The target was a MutT/nudix family protein from the Terrabacteria group.

Target sequence: MEYIKWLRGKVGQDYVILNFAGAIIQDKLGRLLLQKRGDNHQWGFPGGCIEIGESAEETVIREVKEETGFDININGMIGVYSKYFHEYPNGDKAQTICVFFDCSLIGGEMKIDQSETLELEFFDIEQIPPLFHQQHCDALEDFLNNKRGVYR

Starting binder sequence: QESWERVIRAFREIAKELKDEVSKKAYILLIKLMTAAQNHNSEEAVRPLEAFIEELREANRSGSSSKSRRRRKAEKLLERLLQALEREARQQ

Co-folded model of the target and the binder:
């Protein structure tokens, strides 16, 4: 069941608090996986909304598999990023809480989900494009500085 | 939008010229600058750039190596970029 769609059916476009899990995925060469989002054509880390009945860990593994085709190992939690605001192109508004995980690529084959993901690419750090929101920039900064267990 | 592209390109060249931990911090700032530009929010870029300039000033105070000289040159360029961003933010 898609929780965001169900919730918006009840409350419309007002601000709600939404919970997400996201993955910073490093390949064997140390490059990071980003996806170009279907909703705004901007780059971000893979992930998605925590569904009723899932943990953040279950969410991130499922969303990465669905969106990218890849299997991941979770090395640990980077942190929780909880005071960030997003206005989506369709007029929806949210305060977003995201749990970011440090992940390793362990298998699977790249498979682009046409409905939500336009492109997938591994980037060297020097070539990372703008991200769609500072929430992802802050998580990337903590990851690159080897900070873990952060609360933002 | 065209002025943002020039600022980002100039900063990317600065990041390439820096070494060690300073270069890493510069690339992190570059991503934040690009994200702020994409979101049309000059204010998002001002504080991170100010913080980075203060780090360069602190590093440059001990200032006897070739790395310090490059950092001083970068500091001056970044101060000019900050002033341009502050002007753009006030106009928004």
């Amino acid at each position: 069941m898609e929780y965001i769609k169900w919730l918006r059916g009840k409350v419309g476009q007002d601000y709600v608090i939404l919970n997400f899990a996201g993955a910073i995925i490093q390949d064997k060469l140390g490059r990071l996986l980003l996806q170009k989002r279907g909703d705004n054509h901007q780059w971000g880390f893979p992930g998605g909304c925590i569904e009723i009945g899932e943990s953040a860990e279950e969410t991130v593994i499922r969303e990465v598999k669905e969106e990218t085709g890849f299997d991941i190992n979770i090395n640990g939690m980077i942190g929780v990023y909880s005071k960030y605001f997003h206005e989506y192109p369709n007029g929806d508004k949210a305060q977003t809480i995201c749990v970011f995980f440090d992940c390793s690529l362990i298998g699977g084959e790249m498979k682009i989900d046409q409905s939500e993901t336009l492109e997938l690419e591994f980037f060297d750090i020097e070539q990372i494009p703008p991200l769609f929101h500072q929430q992802h920039c802050d998580a990337l900064e903590d990851f690159l500085n080897n900070k873990r267990g952060v609360y933002r | 939008q065209e002025s943002w592209e020039r600022v980002i390109r100039a900063f990317r060249e600065i990041a390439k010229e820096l070494k060690d931990e300073v270069s890493k911090k510069a690339y992190i700032l570059l991503i934040k600058l690009m994200t702020a530009a994409q979101n049309h929010n000059s204010e998002e870029a001002v504080r991170p750039l100010e913080a980075f300039i203060e780090e360069l000033r602190e590093a440059n105070r001990s200032g006897s190596s070739s790395k310090s000289r490059r950092r001083r040159k970068a500091e001056k360029l970044l101060e000019r970029l900050l002033q341009a961003l502050e002007r753009e933010a006030r106009q928004q």

Every structure and binding effect described here was predicted by computation, and none was measured.

The first candidate changed T to Y at position 35, in the binder's second helix. Given this mutation, the model expected binding to be greatly diminished. T35 had hydrogen bonded to the backbone of target L131 while resting against H133, Q134 and C137. Tyrosine reached target F132 and bonded to the Q134 backbone instead, and binder Q38 gained a hydrogen bond to target Q42. However, binder I31 lost its contact with target L131, and binder K32 lost those with Q134 and C137. The ring was probably too large to fit without displacing its neighbours, and the starting design remained the baseline.

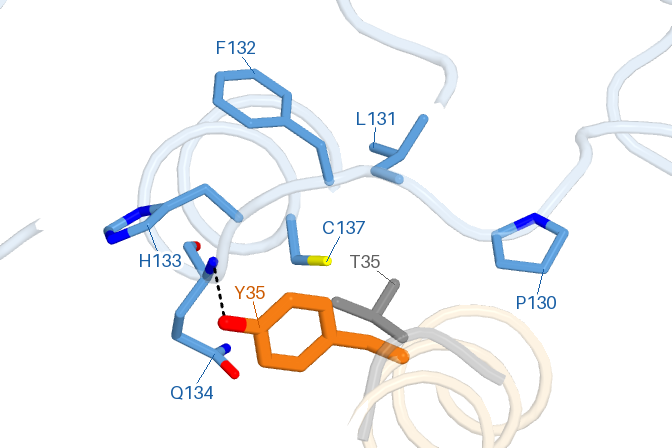
T to Y at position 35, with the old side chain in gray, the new one in orange, and target residues including L131, F132 and Q134 in blue. Only one of the repeated predictions is pictured each time, with dashes for its possible hydrogen bonds; the description keeps to bonds found in a majority of the models.

The next candidate combined R to E at position 9, in the first helix, with K to R at position 19, in a loop. The predicted outcome was a gain of affinity. Neither position had a steady contact with the target before or after, so the contacts did not explain the gain, and neither mutation could be credited alone. Both were carried into the new baseline.

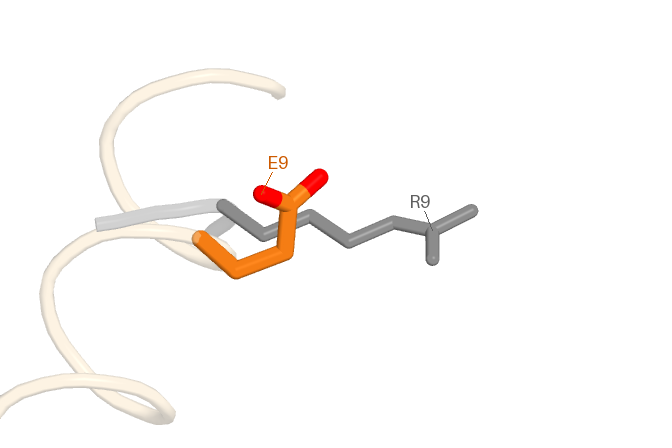
R to E at position 9, with no target residue near enough to draw.

The binder bearing K to N at position 32, in the second helix, was predicted to underperform the baseline by a wide margin. K32 had formed salt bridges with target D138 and E141, touched C137, and bonded through its own backbone to Q134. The short, neutral asparagine made only a hydrogen bond to Q134. Binder T35 also lost contact with Q134, although binder M34 gained one with target P129. This acidic patch appeared to call for length and positive charge, and lysine was retained.

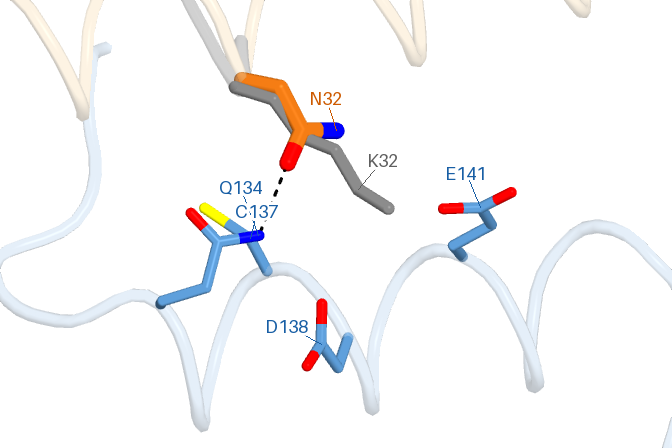
K to N at position 32, beside target Q134, C137, D138 and E141.

With G to K at position 63, the modelled interaction with the target was essentially unaffected. This loop position made no lasting target contact as either residue, so the added charge had no evident partner. The mutation was not adopted.

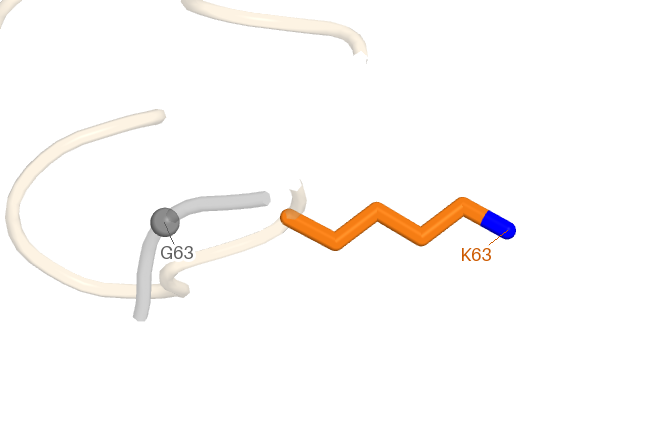
G to K at position 63, with no target residue within drawing range.

For Y to N at position 27 together with I to M at position 31, both in the second helix, the computed verdict was worse binding. Y27 had lain against target E126, whereas asparagine found no steady partner. I31 had nestled against the hydrophobic target residues I128 and L131; methionine kept L131 but exchanged I128 for C137. Binder K24 also lost its hydrogen bond to the backbone of target L144, and binder Q38 drew away from target P130. Poorer packing was a plausible cause, but the two mutations could not be separated, and neither was kept.

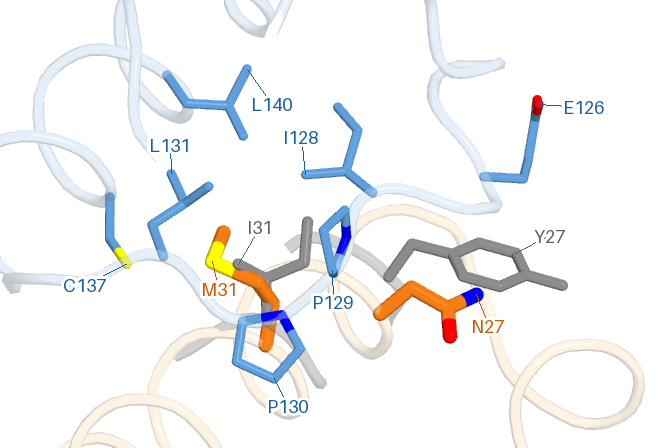
Y to N at position 27 and I to M at position 31, with target residues including E126, I128, L131 and C137.

Changing M to V at position 34, also in the second helix, made predicted binding much weaker. Valine still touched target P130, as methionine had, but binder Q38 lost its packing against target Q42 and P130, and the bond from binder K24 to target L144 disappeared. A long, flexible side chain may have settled over the proline in a way that short, branched valine, which is also less suited to helices, could not. The baseline kept M34.

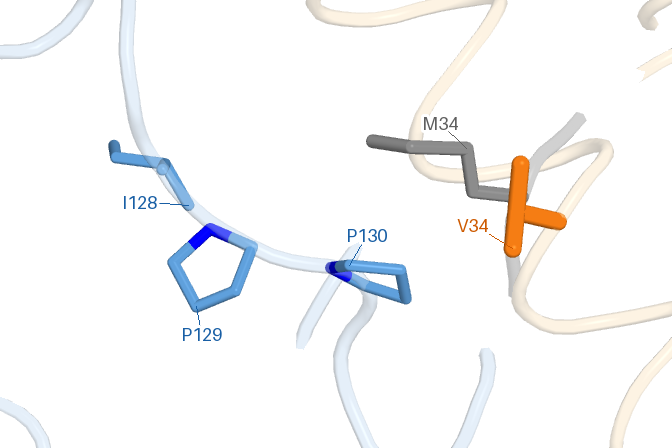
M to V at position 34, next to target I128, P129 and P130.

Given T to W at position 35 and Q to M at position 38, a turn apart on the second helix, the model expected greatly diminished binding. Both original residues had hydrogen bonded to the backbone of target L131, and Q38 had also leaned on target Q42 and P130. The mutant could not be placed reliably, leaving its contacts unknown. Tryptophan's bulk and the inability of the methionine side chain to donate a hydrogen bond were both possible causes. The pair was discarded.

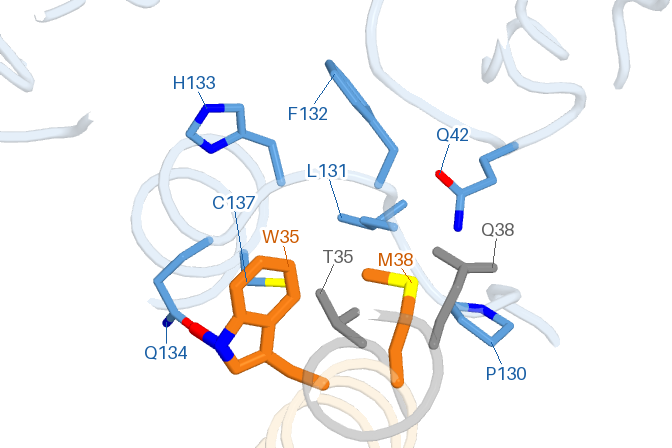
T to W at position 35 and Q to M at position 38, with target residues including Q42, P130, L131 and Q134.

For S to A at position 68, the predicted outcome was no appreciable change in affinity. Neither residue at this loop position engaged the target consistently, so removing the hydroxyl cost no interface contact. The baseline stayed as it was.

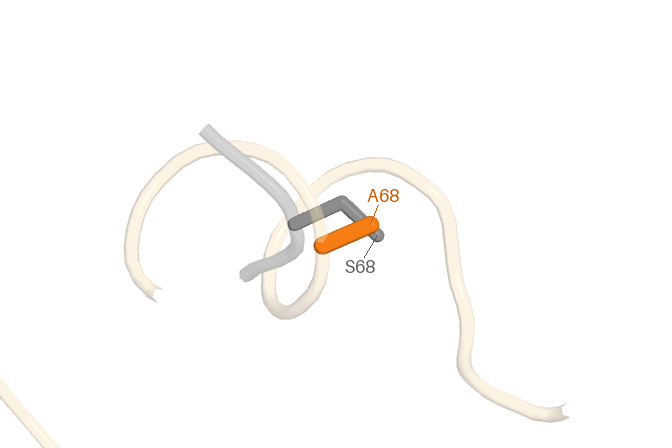
S to A at position 68, with the old binder overlaid on the new pose and no target residue close enough to show.

The binder bearing Y to W at position 27 was predicted to perform much like the baseline. Tryptophan rested against target E126 just as tyrosine had, suggesting that either aromatic face could cover the glutamate and that the larger ring added little. Tyrosine was retained.

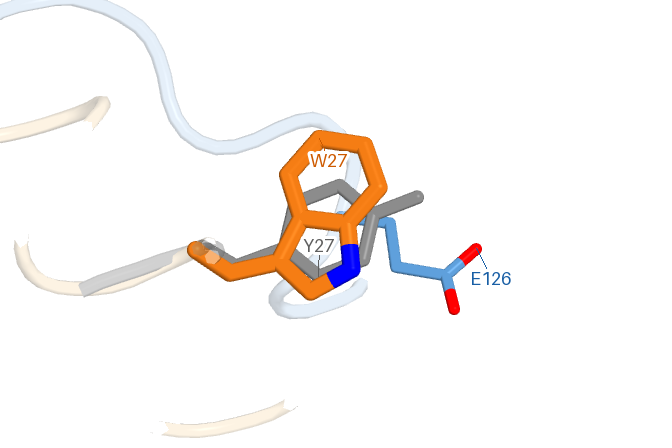
Y to W at position 27, beside target E126.

With Q to W at position 38, the modelled interaction with the target suffered. Tryptophan preserved the contact with target Q42 but gave up both the packing against P130 and the hydrogen bond to the L131 backbone. The slender glutamine amide probably reached that backbone in a way that a rigid indole could not, and Q38 stayed in the baseline.

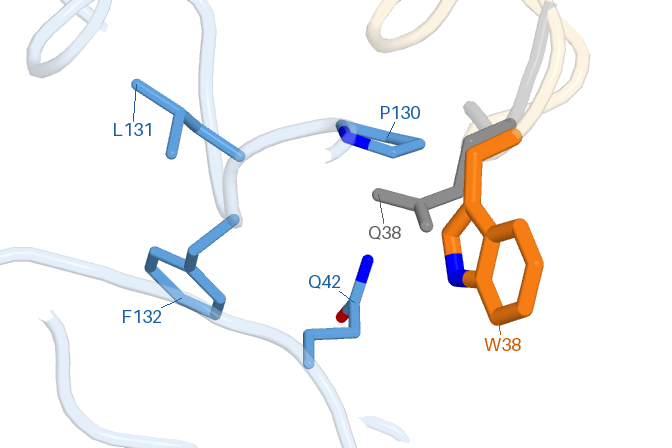
Q to W at position 38, with target Q42, P130, L131 and F132.

For M to Y at position 34 with A to V at position 36, both in the second helix, the prediction was far worse binding. M34 had sat against target P130, while A36 had only grazed target Q134. No dependable arrangement of the mutant complex emerged. Added bulk at either site might have kept the helix from seating, but there were no contacts with which to test that idea. Neither mutation was carried forward.

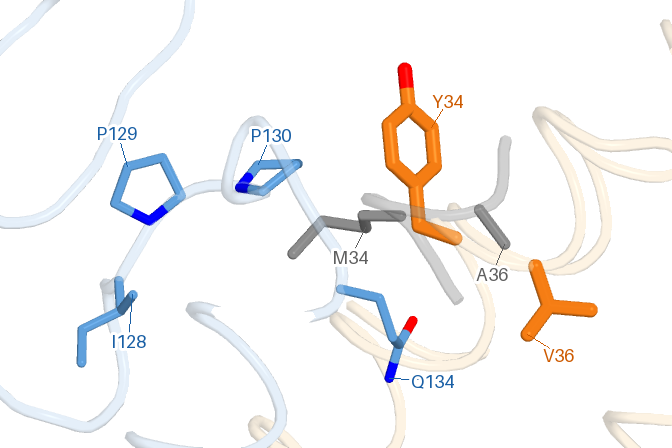
M to Y at position 34 and A to V at position 36, with target I128, P129, P130 and Q134.

Combining Y to T at position 27 with M to Q at position 34 made predicted binding much weaker. Threonine merely brushed target I125 and E126, where tyrosine had packed against E126. Glutamine stayed on target P130, but binder Q38 lost its contact with that proline and binder T35 lost its contact with target Q134. Removing nonpolar surface at both sites may have loosened the helix, though the share of each was unknown. The baseline was unchanged.

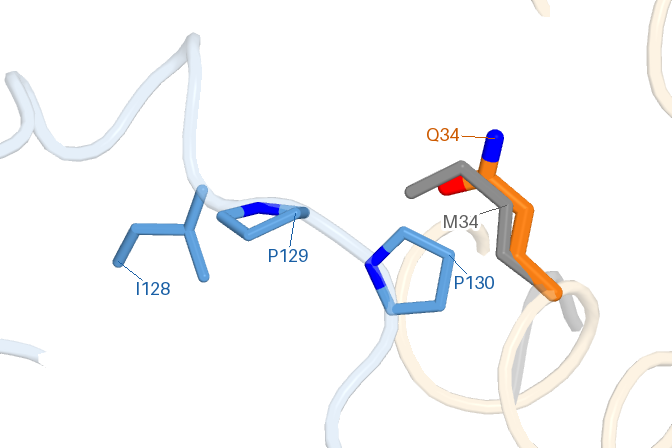
M to Q at position 34, near target I128, P129 and P130.

Given I to V at position 31, the model expected binding to be largely unaltered. Valine kept the contacts with target I128 and L131 and added one with L140. This hydrophobic patch seemed to accept either branched aliphatic residue, and the additional contact brought no clear advantage. Isoleucine was kept.

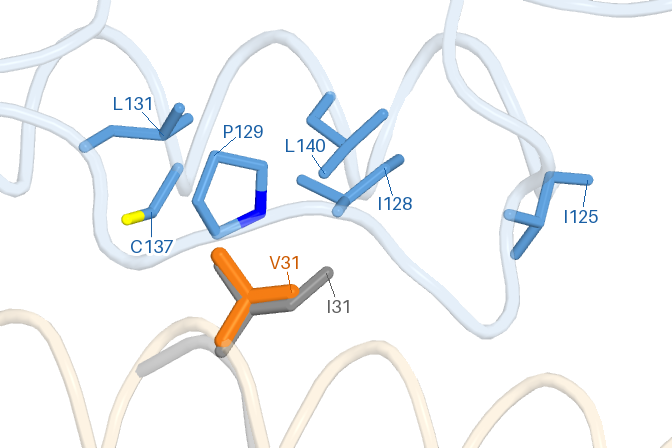
I to V at position 31, among target residues including I128, L131 and L140.

For K to M at position 32, the predicted outcome was a loss of affinity. Methionine retained the backbone hydrogen bond to target Q134 and lay against C137 and E141, but it could not form the salt bridges with D138 and E141. Binder K24 also lost its bond to target L144. The penalty was smaller than with asparagine, suggesting that a long side chain recovered part of lysine's contribution and that charge supplied more. K32 remained in place.

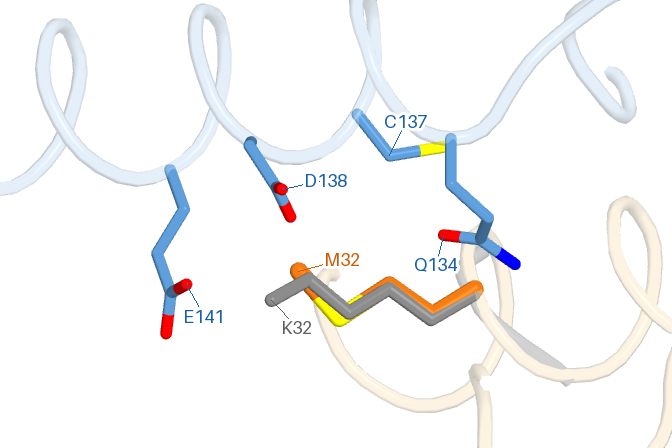
K to M at position 32, with target Q134, C137, D138 and E141.

The binder bearing Q to T at position 38 and E to L at position 44 was predicted to fall far below the baseline. Threonine only skimmed target Q42 and P130 and lacked glutamine's bond to the L131 backbone. Position 44, in the third helix, touched target Q134 as either residue. The contacts pointed to inadequate reach at position 38, although a cost from the leucine could not be excluded. Both mutations were dropped.

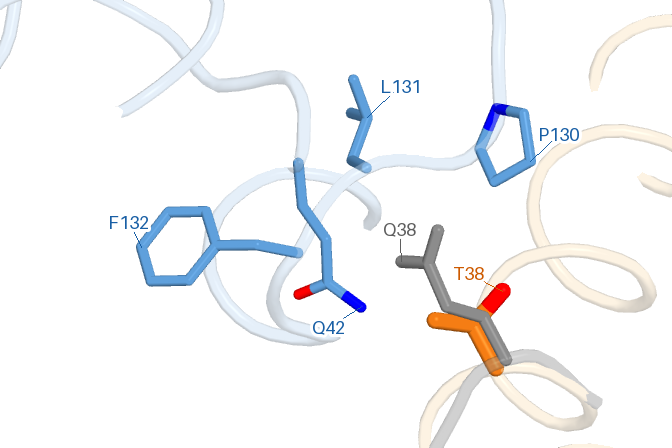
Q to T at position 38, with target Q42, P130, L131 and F132.

With P to F at position 48, in the third helix, the modelled interaction with the target benefited. Proline had made no steady target contact, whereas phenylalanine packed against target Q134. Binder R12, in the first helix, also gained a hydrogen bond to the backbone of target E126. The ring probably extended the interface, and removing a proline may also have made its helix more regular. This candidate became the baseline.

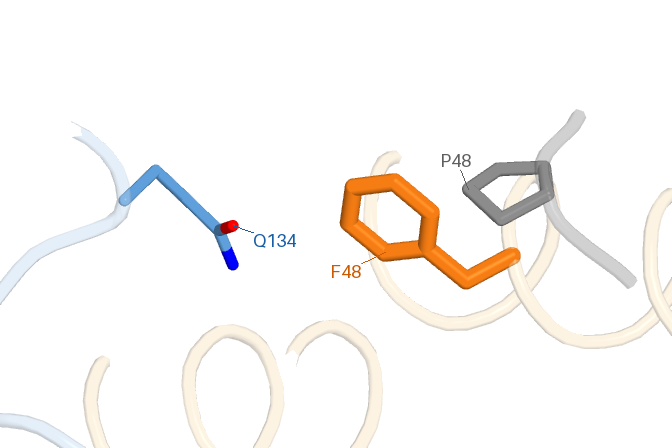
P to F at position 48 beside target Q134, with the old binder overlaid on the new pose.

For M to Q at position 34 with L to A at position 85, the computed verdict was worse binding. In this baseline M34 covered both target P129 and P130, but glutamine reached only P130. Binder K24 lost a hydrogen bond to target N145, and binder I31 lost contact with target L131. Position 85, in the fourth helix, had no steady target contact in either form. Reduced coverage of the prolines and altered packing within the binder were both possible explanations, and neither mutation was adopted.

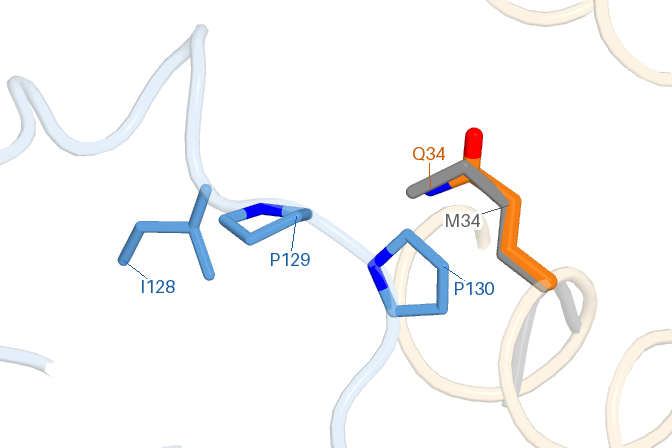
M to Q at position 34, shown with target I128, P129 and P130.

The best design overall carried R to E at position 9, K to R at position 19 and P to F at position 48. It had a confidently modelled interface and was predicted to bind far better than the starting design.

Final binder sequence: QESWERVIEAFREIAKELRDEVSKKAYILLIKLMTAAQNHNSEEAVRFLEAFIEELREANRSGSSSKSRRRRKAEKLLERLLQALEREARQQ

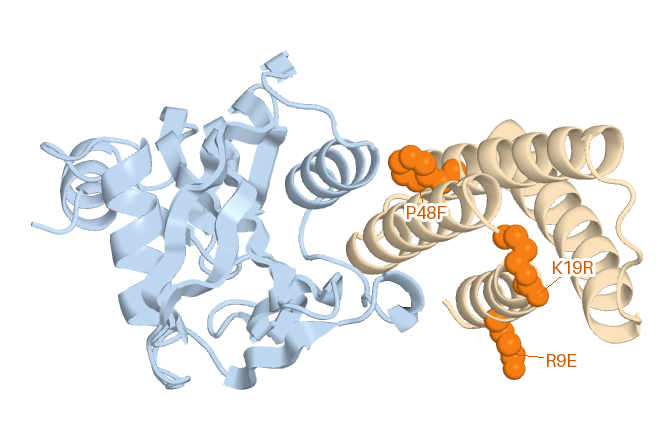
The whole final complex, with the target in pale blue, the binder in pale orange, and side chains that differ from the start as orange spheres.

The predictions favored a binder whose second helix carried the interface. They preferred a long, positive side chain at position 32, facing target D138 and E141, and a flexible, nonpolar methionine at position 34, over target P129 and P130. A small threonine at position 35 and a longer glutamine at position 38 supplied hydrogen bonds to the backbone of target L131. Position 27 accepted either tyrosine or tryptophan against target E126, and position 31 either isoleucine or valine against target I128 and L131. Binder R12, K24, I28 and N39 also contacted the target but were never varied.

Outside that helix, the predictions favored phenylalanine at position 48, which joined binder E44 against target Q134, and the binder pair E9 and R19, whose benefit remained unexplained. They disfavored removing the charge at position 32, placing bulky aromatics at position 35 or 38, and shortening position 34 to valine. Other replacements at positions 34 and 38, and small polar residues at position 27, also appeared best avoided, although these were tested only alongside other mutations.